# A minibinder against ribosome-binding factor A

This site on bacterial ribosome-binding factor A posed a problem of mixed chemistry. Along one helix, leucines and an isoleucine lay among glutamines and charged residues, with a β-sheet and the N-terminal helix nearby. A binder had to cover the greasy surface without stranding polar groups away from water.

Target sequence: MKTYKRANRVKHLLQQEISRILQMDIKDPRVNLVTVTGIKLTDDLREAKVFVSSLDATVERQNLLTALKRATGYIRGELGRQLTLKHIPTIDFVLDDTYDQQERLLHLIDQLHSEESIDEA

Starting binder, 89 residues: SEEKIMERKHKKLVKKVKKELEKIVKKEKGKKRKLLEKVMNRMVEILERNDHRDLKLVERFGERFIKKLQELAEKSTPKQIEKLLKKLQ

Backbone model:
Amino acid sequence: MKTYKRANRVKHLLQQEISRILQMDIKDPRVNLVTVTGIKLTDDLREAKVFVSSLDATVERQNLLTALKRATGYIRGELGRQLTLKHIPTIDFVLDDTYDQQERLLHLIDQLHSEESIDEA
Amino acid sequence: SEEKIMERKHKKLVKKVKKELEKIVKKEKGKKRKLLEKVMNRMVEILERNDHRDLKLVERFGERFIKKLQELAEKSTPKQIEKLLKKLQ
């Protein structure tokens, strides 16, 4: 299916460039450790849902989403300047709660032994 | 449709991961087994709700869950597992 293959290519380009913009170009402490965990792109390439998480537990999740939404215009502008796509999709940032829950579970297991590595009694 | 095919593949993958997790849990007995089963159920619940279309991502998290549940079973006391479960709520 040509549409599926093209959408996948555009999805990968968007993920790479959005990740770079968030890490390198945005000067907002609320977005400083944001990871793009996935993108859902419509078949017509007009709409992109960009899933994100933050490793900085001190950043309140609503503040992160607000900062990303305020940055959307800038991000779309940069995508237009950096990518040679006919249409830059609309960008809707979504918090990846399922991804965060997976990573939190794995981290808690890892931390379990670090906190109690010495049985000093 | 492509969406339904992906949903079926996702369900098969989660079922396969669940079987591997169950093998780990069933090697334990008593209170430790019951506690590990609760951790496993949380892992499966998370994988089932994974909203990503990329089956490679689901597969990678499944593999990490299997490895970490095995480590938990081998290295942790029931008390430590109870502490983990309390933090997950």

All structures and binding effects described here were computed, and none was measured. Each design was made from the parent, meaning the best binder up to that point, and compared with it. Mutations always refer to the binder.

## Helix 3 and the target's C-terminal helix

The F61->N + R64->Y variant was predicted to bind less strongly than the parent. In the parent's helix 3, F61 lay against target Y99, Q102, E103 and L106, while R64 paired with E103 and leaned on L106. The variant could not be placed reliably, and the effects of losing the ring and the charge could not be separated.

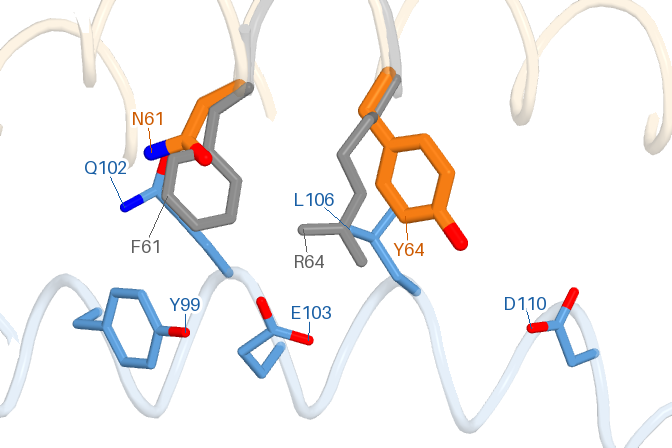
F61->N + R64->Y, overlaid on the parent's pose near target Y99, Q102, E103 and L106, with old side chains gray, new ones orange and target residues blue. These views use one predicted model apiece and draw its polar contacts as dashes; some don't hold up in repeat predictions, and the text doesn't count them.

F65->Y left predicted binding about level, and the parent stayed. Either ring rested on target Q102, L105 and L106, so this partly polar patch seemed to accept a hydroxyl without rewarding it.

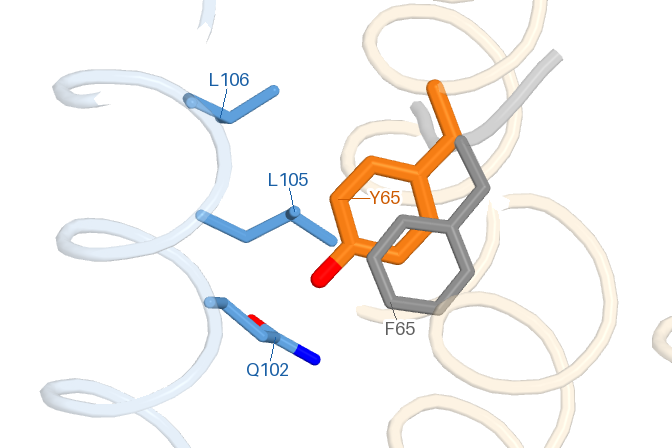
F65->Y beside target Q102, L105 and L106.

## Helix 1 and the C-terminal helices

The binder with E2->F was expected to bind more avidly, and it became the parent. In helix 1, the glutamate had rested on target Y4, whereas phenylalanine covered both Y4 and N8, plausibly because a ring offers a broader surface that is easier to bury. Elsewhere, binder R49 gained a salt bridge to target D97.

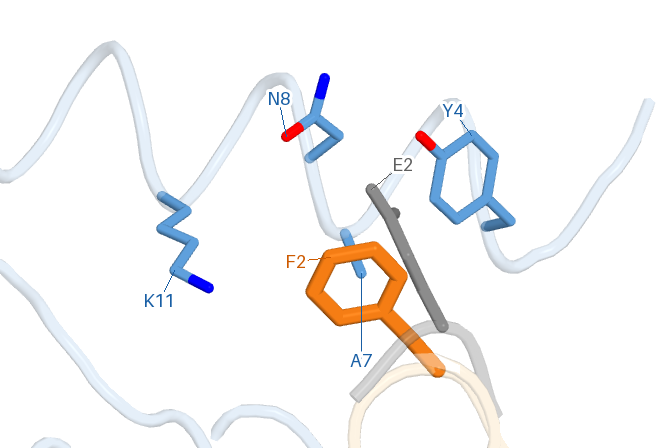
E2->F near target Y4, A7, N8 and K11, with the old binder overlaid on the new pose.

In the F65->Y + K87->Q variant, modelled binding was weaker than in the parent. Y65 kept the same neighbours, and Q87 in helix 4 preserved the lysine's backbone hydrogen bond with target R104 and its contact with L108. The tyrosine's earlier neutrality cast suspicion on K87->Q, although these contacts did not explain the drop.

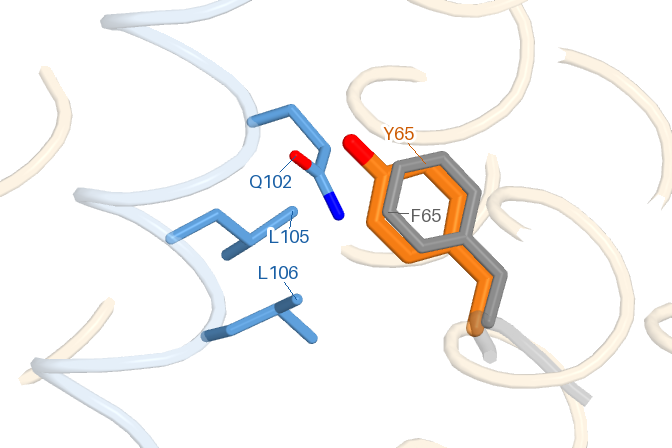
F65->Y against target Q102, L105 and L106.

## The central loop and its flanking helices

For H52->M + K75->H, predicted affinity fell. Binder H52, in the loop between helices 2 and 3, had nestled against target K40, F51 and D96 and hydrogen-bonded to D96. Methionine found no lasting partner. In helix 3, H75 only grazed target H113, where the lysine had packed, so either loss could have mattered.

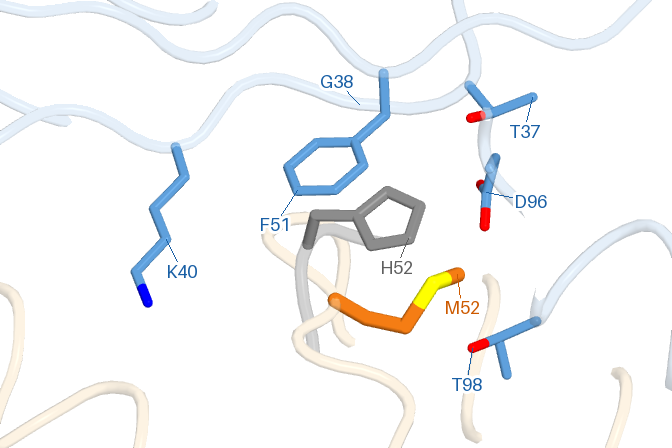
H52->M near target K40, F51 and D96.

The E3->D + K68->M variant was predicted to bind more weakly. Binder E3 had paired with target K11 and hydrogen-bonded to the L41 backbone, but the shorter aspartate sat near the like charge of target D43. M68 covered target L105, L106 and I109 while giving up the lysine's salt bridge to D110. Both changes looked electrostatically costly.

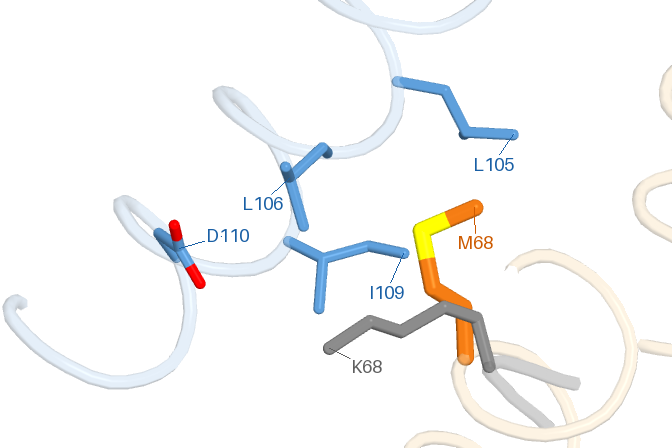
K68->M beside target L105, L106, I109 and D110.

R42->I + N50->S sent predicted binding far below the parent's. Binder R42 in helix 2 had only brushed target Q101 and L105, and loop residue N50 had hydrogen-bonded to target T98. With no trustworthy pose for the variant, the size of the loss went unexplained.

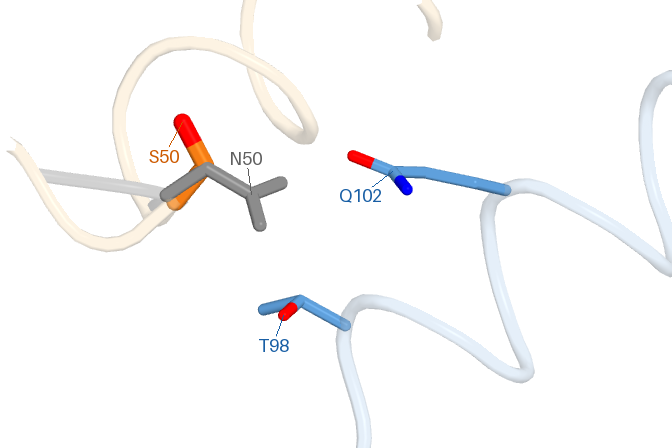
N50->S, overlaid on the parent's pose near target T98 and Q102.

The binder with M6->A + R53->M was expected to bind more avidly, and both mutations were carried forward. Loop residue R53 had touched target T37 and paired with D96, whereas methionine settled on target Y99, an aromatic partner well suited to a thioether. A6 skimmed target Y4, where M6 had made no stable contact. The loop change was the more conspicuous, but neither was tested alone.

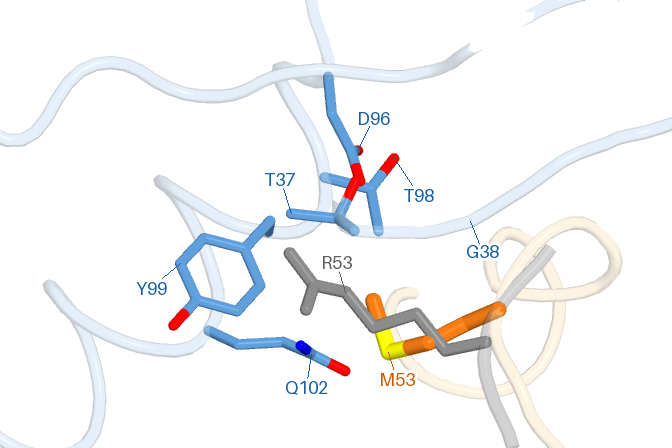
R53->M near target T37, D96 and Y99.

## Side chains along helices 1, 2 and 3

In the A6->F + E71->I variant, computed binding was about as strong as in the parent, which was retained. F6 spread over target Y4, N8 and K11, and I71 in helix 3 replaced a like-charge approach to target D110 with packing on H113. Lost hydrogen bonds from binder S1 and E3 to target D43 may have offset these apparent gains.

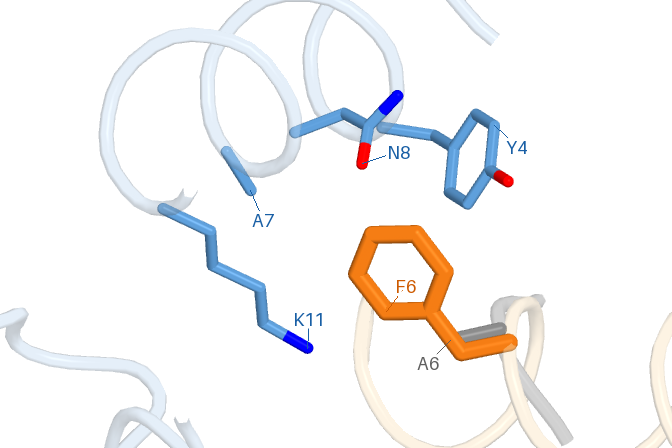
A6->F beside target Y4, A7, N8 and K11.

With I46->L, predicted affinity rose sharply, and this design became the parent. Both isomers lay on target Q101 and Q102 from helix 2, so the immediate partners did not explain the gain. Leucine branches farther from the backbone and favors helices, which may have improved the fit. Nearby, binder R42 gained a hydrogen bond to target Q101, and binder L57 reached target Y99.

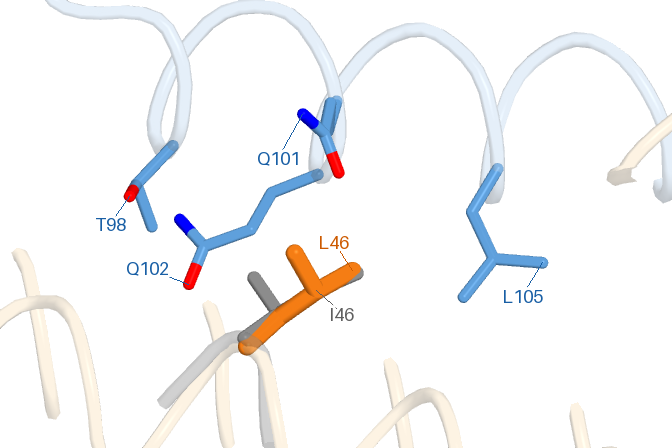
I46->L beside target T98, Q101, Q102 and L105.

## The target's sheet and the adjoining helical face

The R42->I + H52->Y variant was predicted to bind far less strongly. Isoleucine could not make the arginine's hydrogen bond to target Q101, and tyrosine left the histidine's site at target K40, F51 and D96, merely grazing K11. The binder shifted, and its F2 came away from target Y4, A7 and L41.

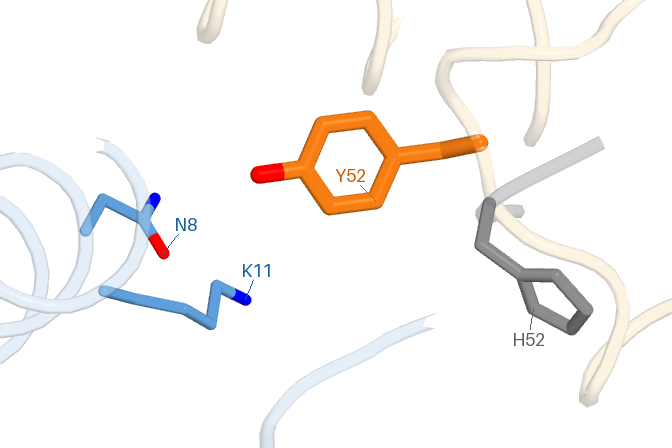
H52->Y near target N8 and K11, with the old binder overlaid on the new pose.

H52->F alone brought predicted binding steeply down. Phenylalanine kept a ring but lacked the nitrogens needed to hydrogen-bond to target D96, and it held no persistent contact. Binder F2 again lost target Y4, A7 and L41, suggesting that the histidine helped position helix 1 as well.

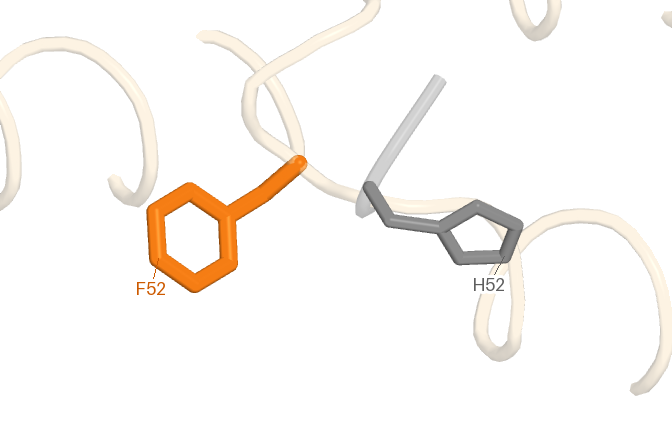
H52->F, with the old binder overlaid on the new pose and no target residue close enough to draw.

The binder with S1->Y + H52->M was expected to bind much less avidly than the parent. The parent's N-terminal serine had only skimmed target D43, and neither new side chain engaged the target steadily. Given the preceding design, the missing histidine was the likelier cause.

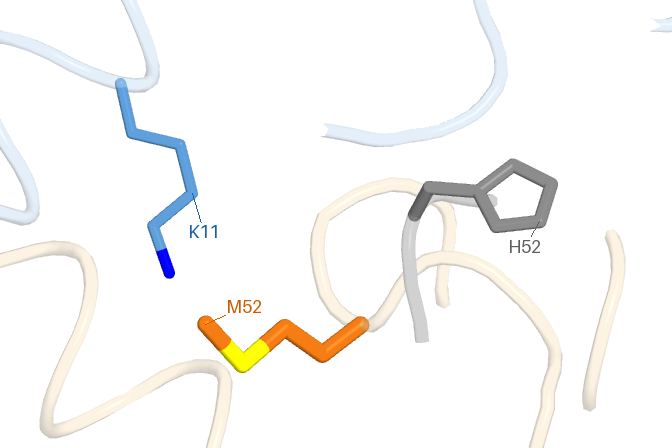
H52->M near target K11, with the old binder overlaid on the new pose.

In the S1->Y + H52->S + F61->V variant, modelled binding was far weaker. Y1 found no partner, and V61 kept only target Q102 from the patch the ring had covered. S52 lightly touched target T37 and G38, apparently too short to stand in for histidine, though all three mutations could have contributed.

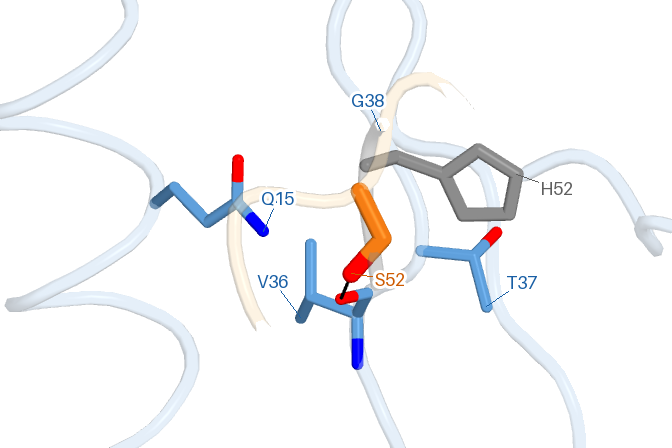
H52->S near target Q15, V36, T37 and G38, with the old binder overlaid on the new pose.

For A6->M + F61->Q + E71->K, predicted affinity was essentially flat, and the parent stayed. Q61 still lay on target Y99 and now hydrogen-bonded to Q102 and E103. K71 turned the repulsion with target D110 into a salt bridge, while M6 brushed target Y4 and K11. The new polar bonds may have compensated for lost aromatic packing.

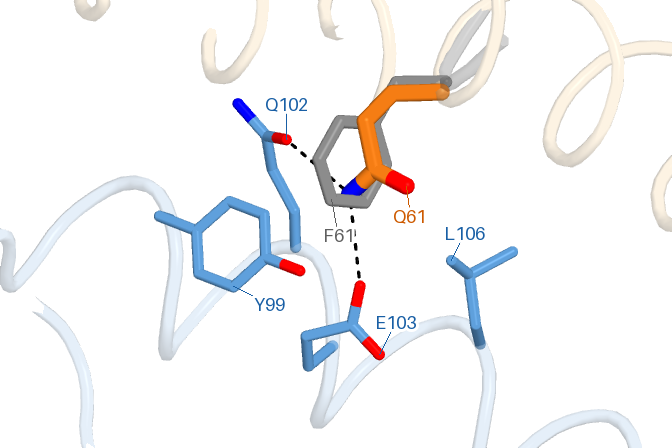
F61->Q beside target Y99, Q102, E103 and L106.

The H52->Y variant was predicted to bind much more weakly. Tyrosine again left target K40, F51 and D96 for a glancing contact with K11, this time with binder R42 intact. A ring able to hydrogen-bond was apparently not enough, perhaps because tyrosine is bulkier and holds its donor farther out.

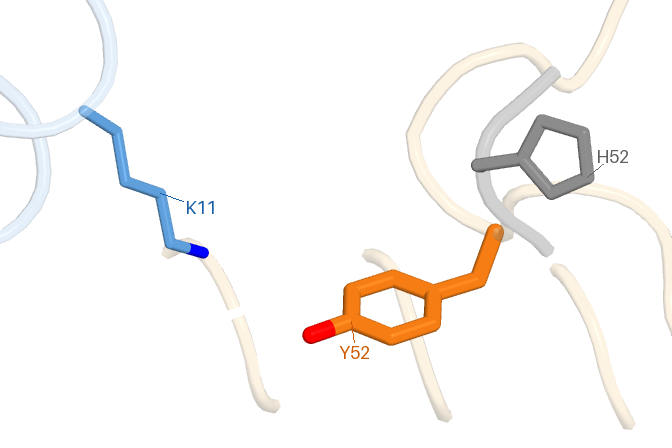
H52->Y near target K11, with the old binder overlaid on the new pose.

## From the loop to helix 4

A6->M + N50->G + Q80->S raised predicted binding, and all three passed into the parent. M6 now rested on target Y4. In helix 4, S80 sat against target L112 and hydrogen-bonded to E116, both of which glutamine had scarcely reached. G50 gave up a hydrogen bond to target Q102 but may have let the loop turn more easily. No single mutation could be credited.

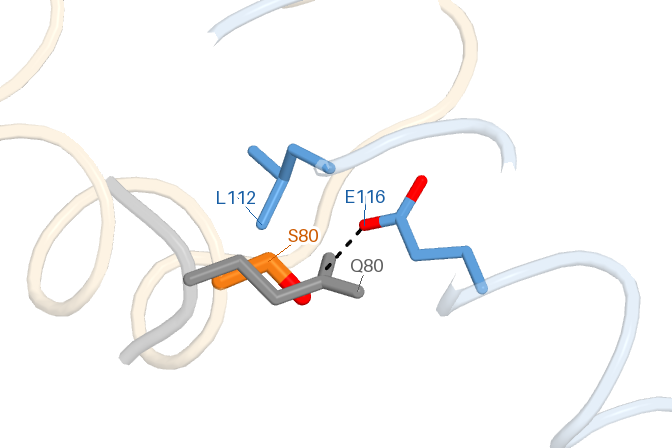
Q80->S beside target L112 and E116.

The binder with F61->N + L88->Y was expected to bind about as avidly as the parent, and was not kept. N61 traded ring packing for hydrogen bonds to target Q102 and E103. In helix 4, Y88 kept target L105 and added L108 and a backbone hydrogen bond with R104. This tolerance hinted that R64->Y had hurt the first design, although the parent differed and Y88 may have compensated here.

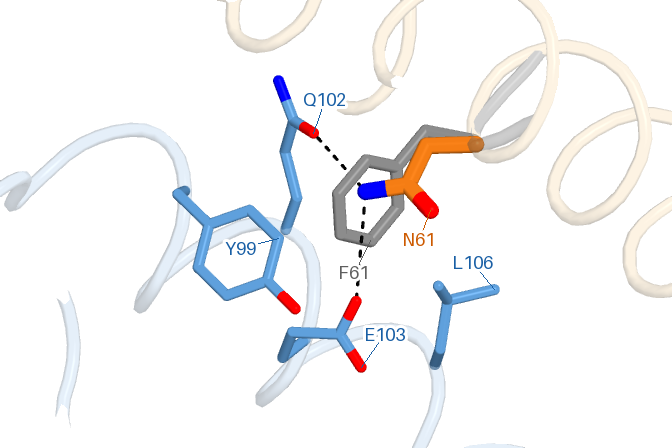
F61->N beside target Y99, Q102, E103 and L106.

In the D54->S + K68->I variant, computed binding was far weaker than in the parent. Loop residue D54 had joined target T37 through a hydrogen bond between the two backbones, which vanished with serine, perhaps through a change in loop shape. I68 stayed on target L106 and I109 but, like methionine earlier, could not pair with D110. Either loss could have been responsible.

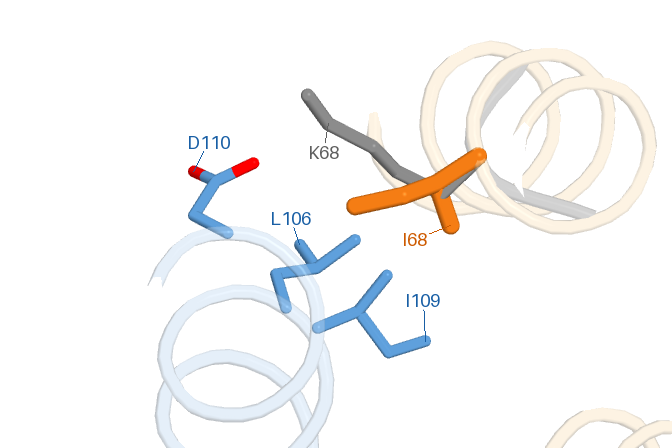
K68->I beside target L106, I109 and D110.

## The whole interface

The best design carried E2->F + I46->L + N50->G + R53->M + Q80->S, with position 6 back at methionine. It was predicted to bind far better than the starting binder, and its interface was modelled with confidence.

Best binder sequence: SFEKIMERKHKKLVKKVKKELEKIVKKEKGKKRKLLEKVMNRMVELLERGDHMDLKLVERFGERFIKKLQELAEKSTPKSIEKLLKKLQ

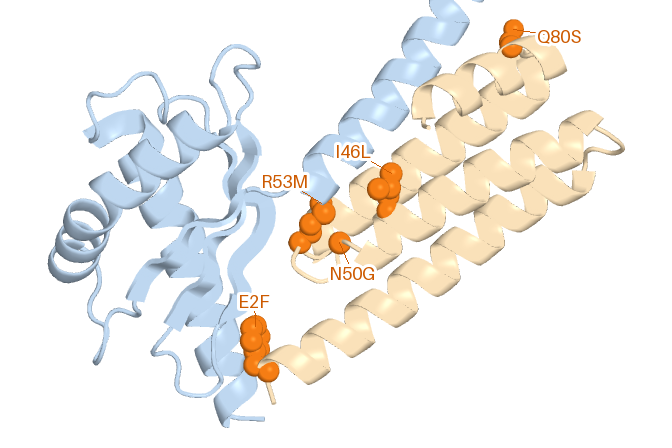
The whole complex, with the target pale blue, the binder pale orange and side chains that differ from the start as orange spheres.

The predictions most clearly favored histidine at binder position 52, against target K40, F51 and D96; leucine over isoleucine at 46, against target Q101 and Q102; and phenylalanine over glutamate at 2, on the target's N-terminal helix. Single mutations supported each. Binder M53 on target Y99, G50 in the loop and S80 by target E116 were favored only in combinations.

Along the target's C-terminal helix, the preferred binder covered the nonpolar stripe with F65, L72, L84 and L88, while its R64, K68 and K87 met target E103, D110 and E115 with opposite charges. Binder position 65 accepted tyrosine, and 61 accepted a hydrogen-bonding amide in some combinations, neither with a net gain.

Above all, the predictions argued against replacing binder H52. More tentatively, since these changes never came alone, they disfavored altering binder E3 or D54 beside the target's sheet, or removing the positive charge at binder positions 42, 64, 68 or 87.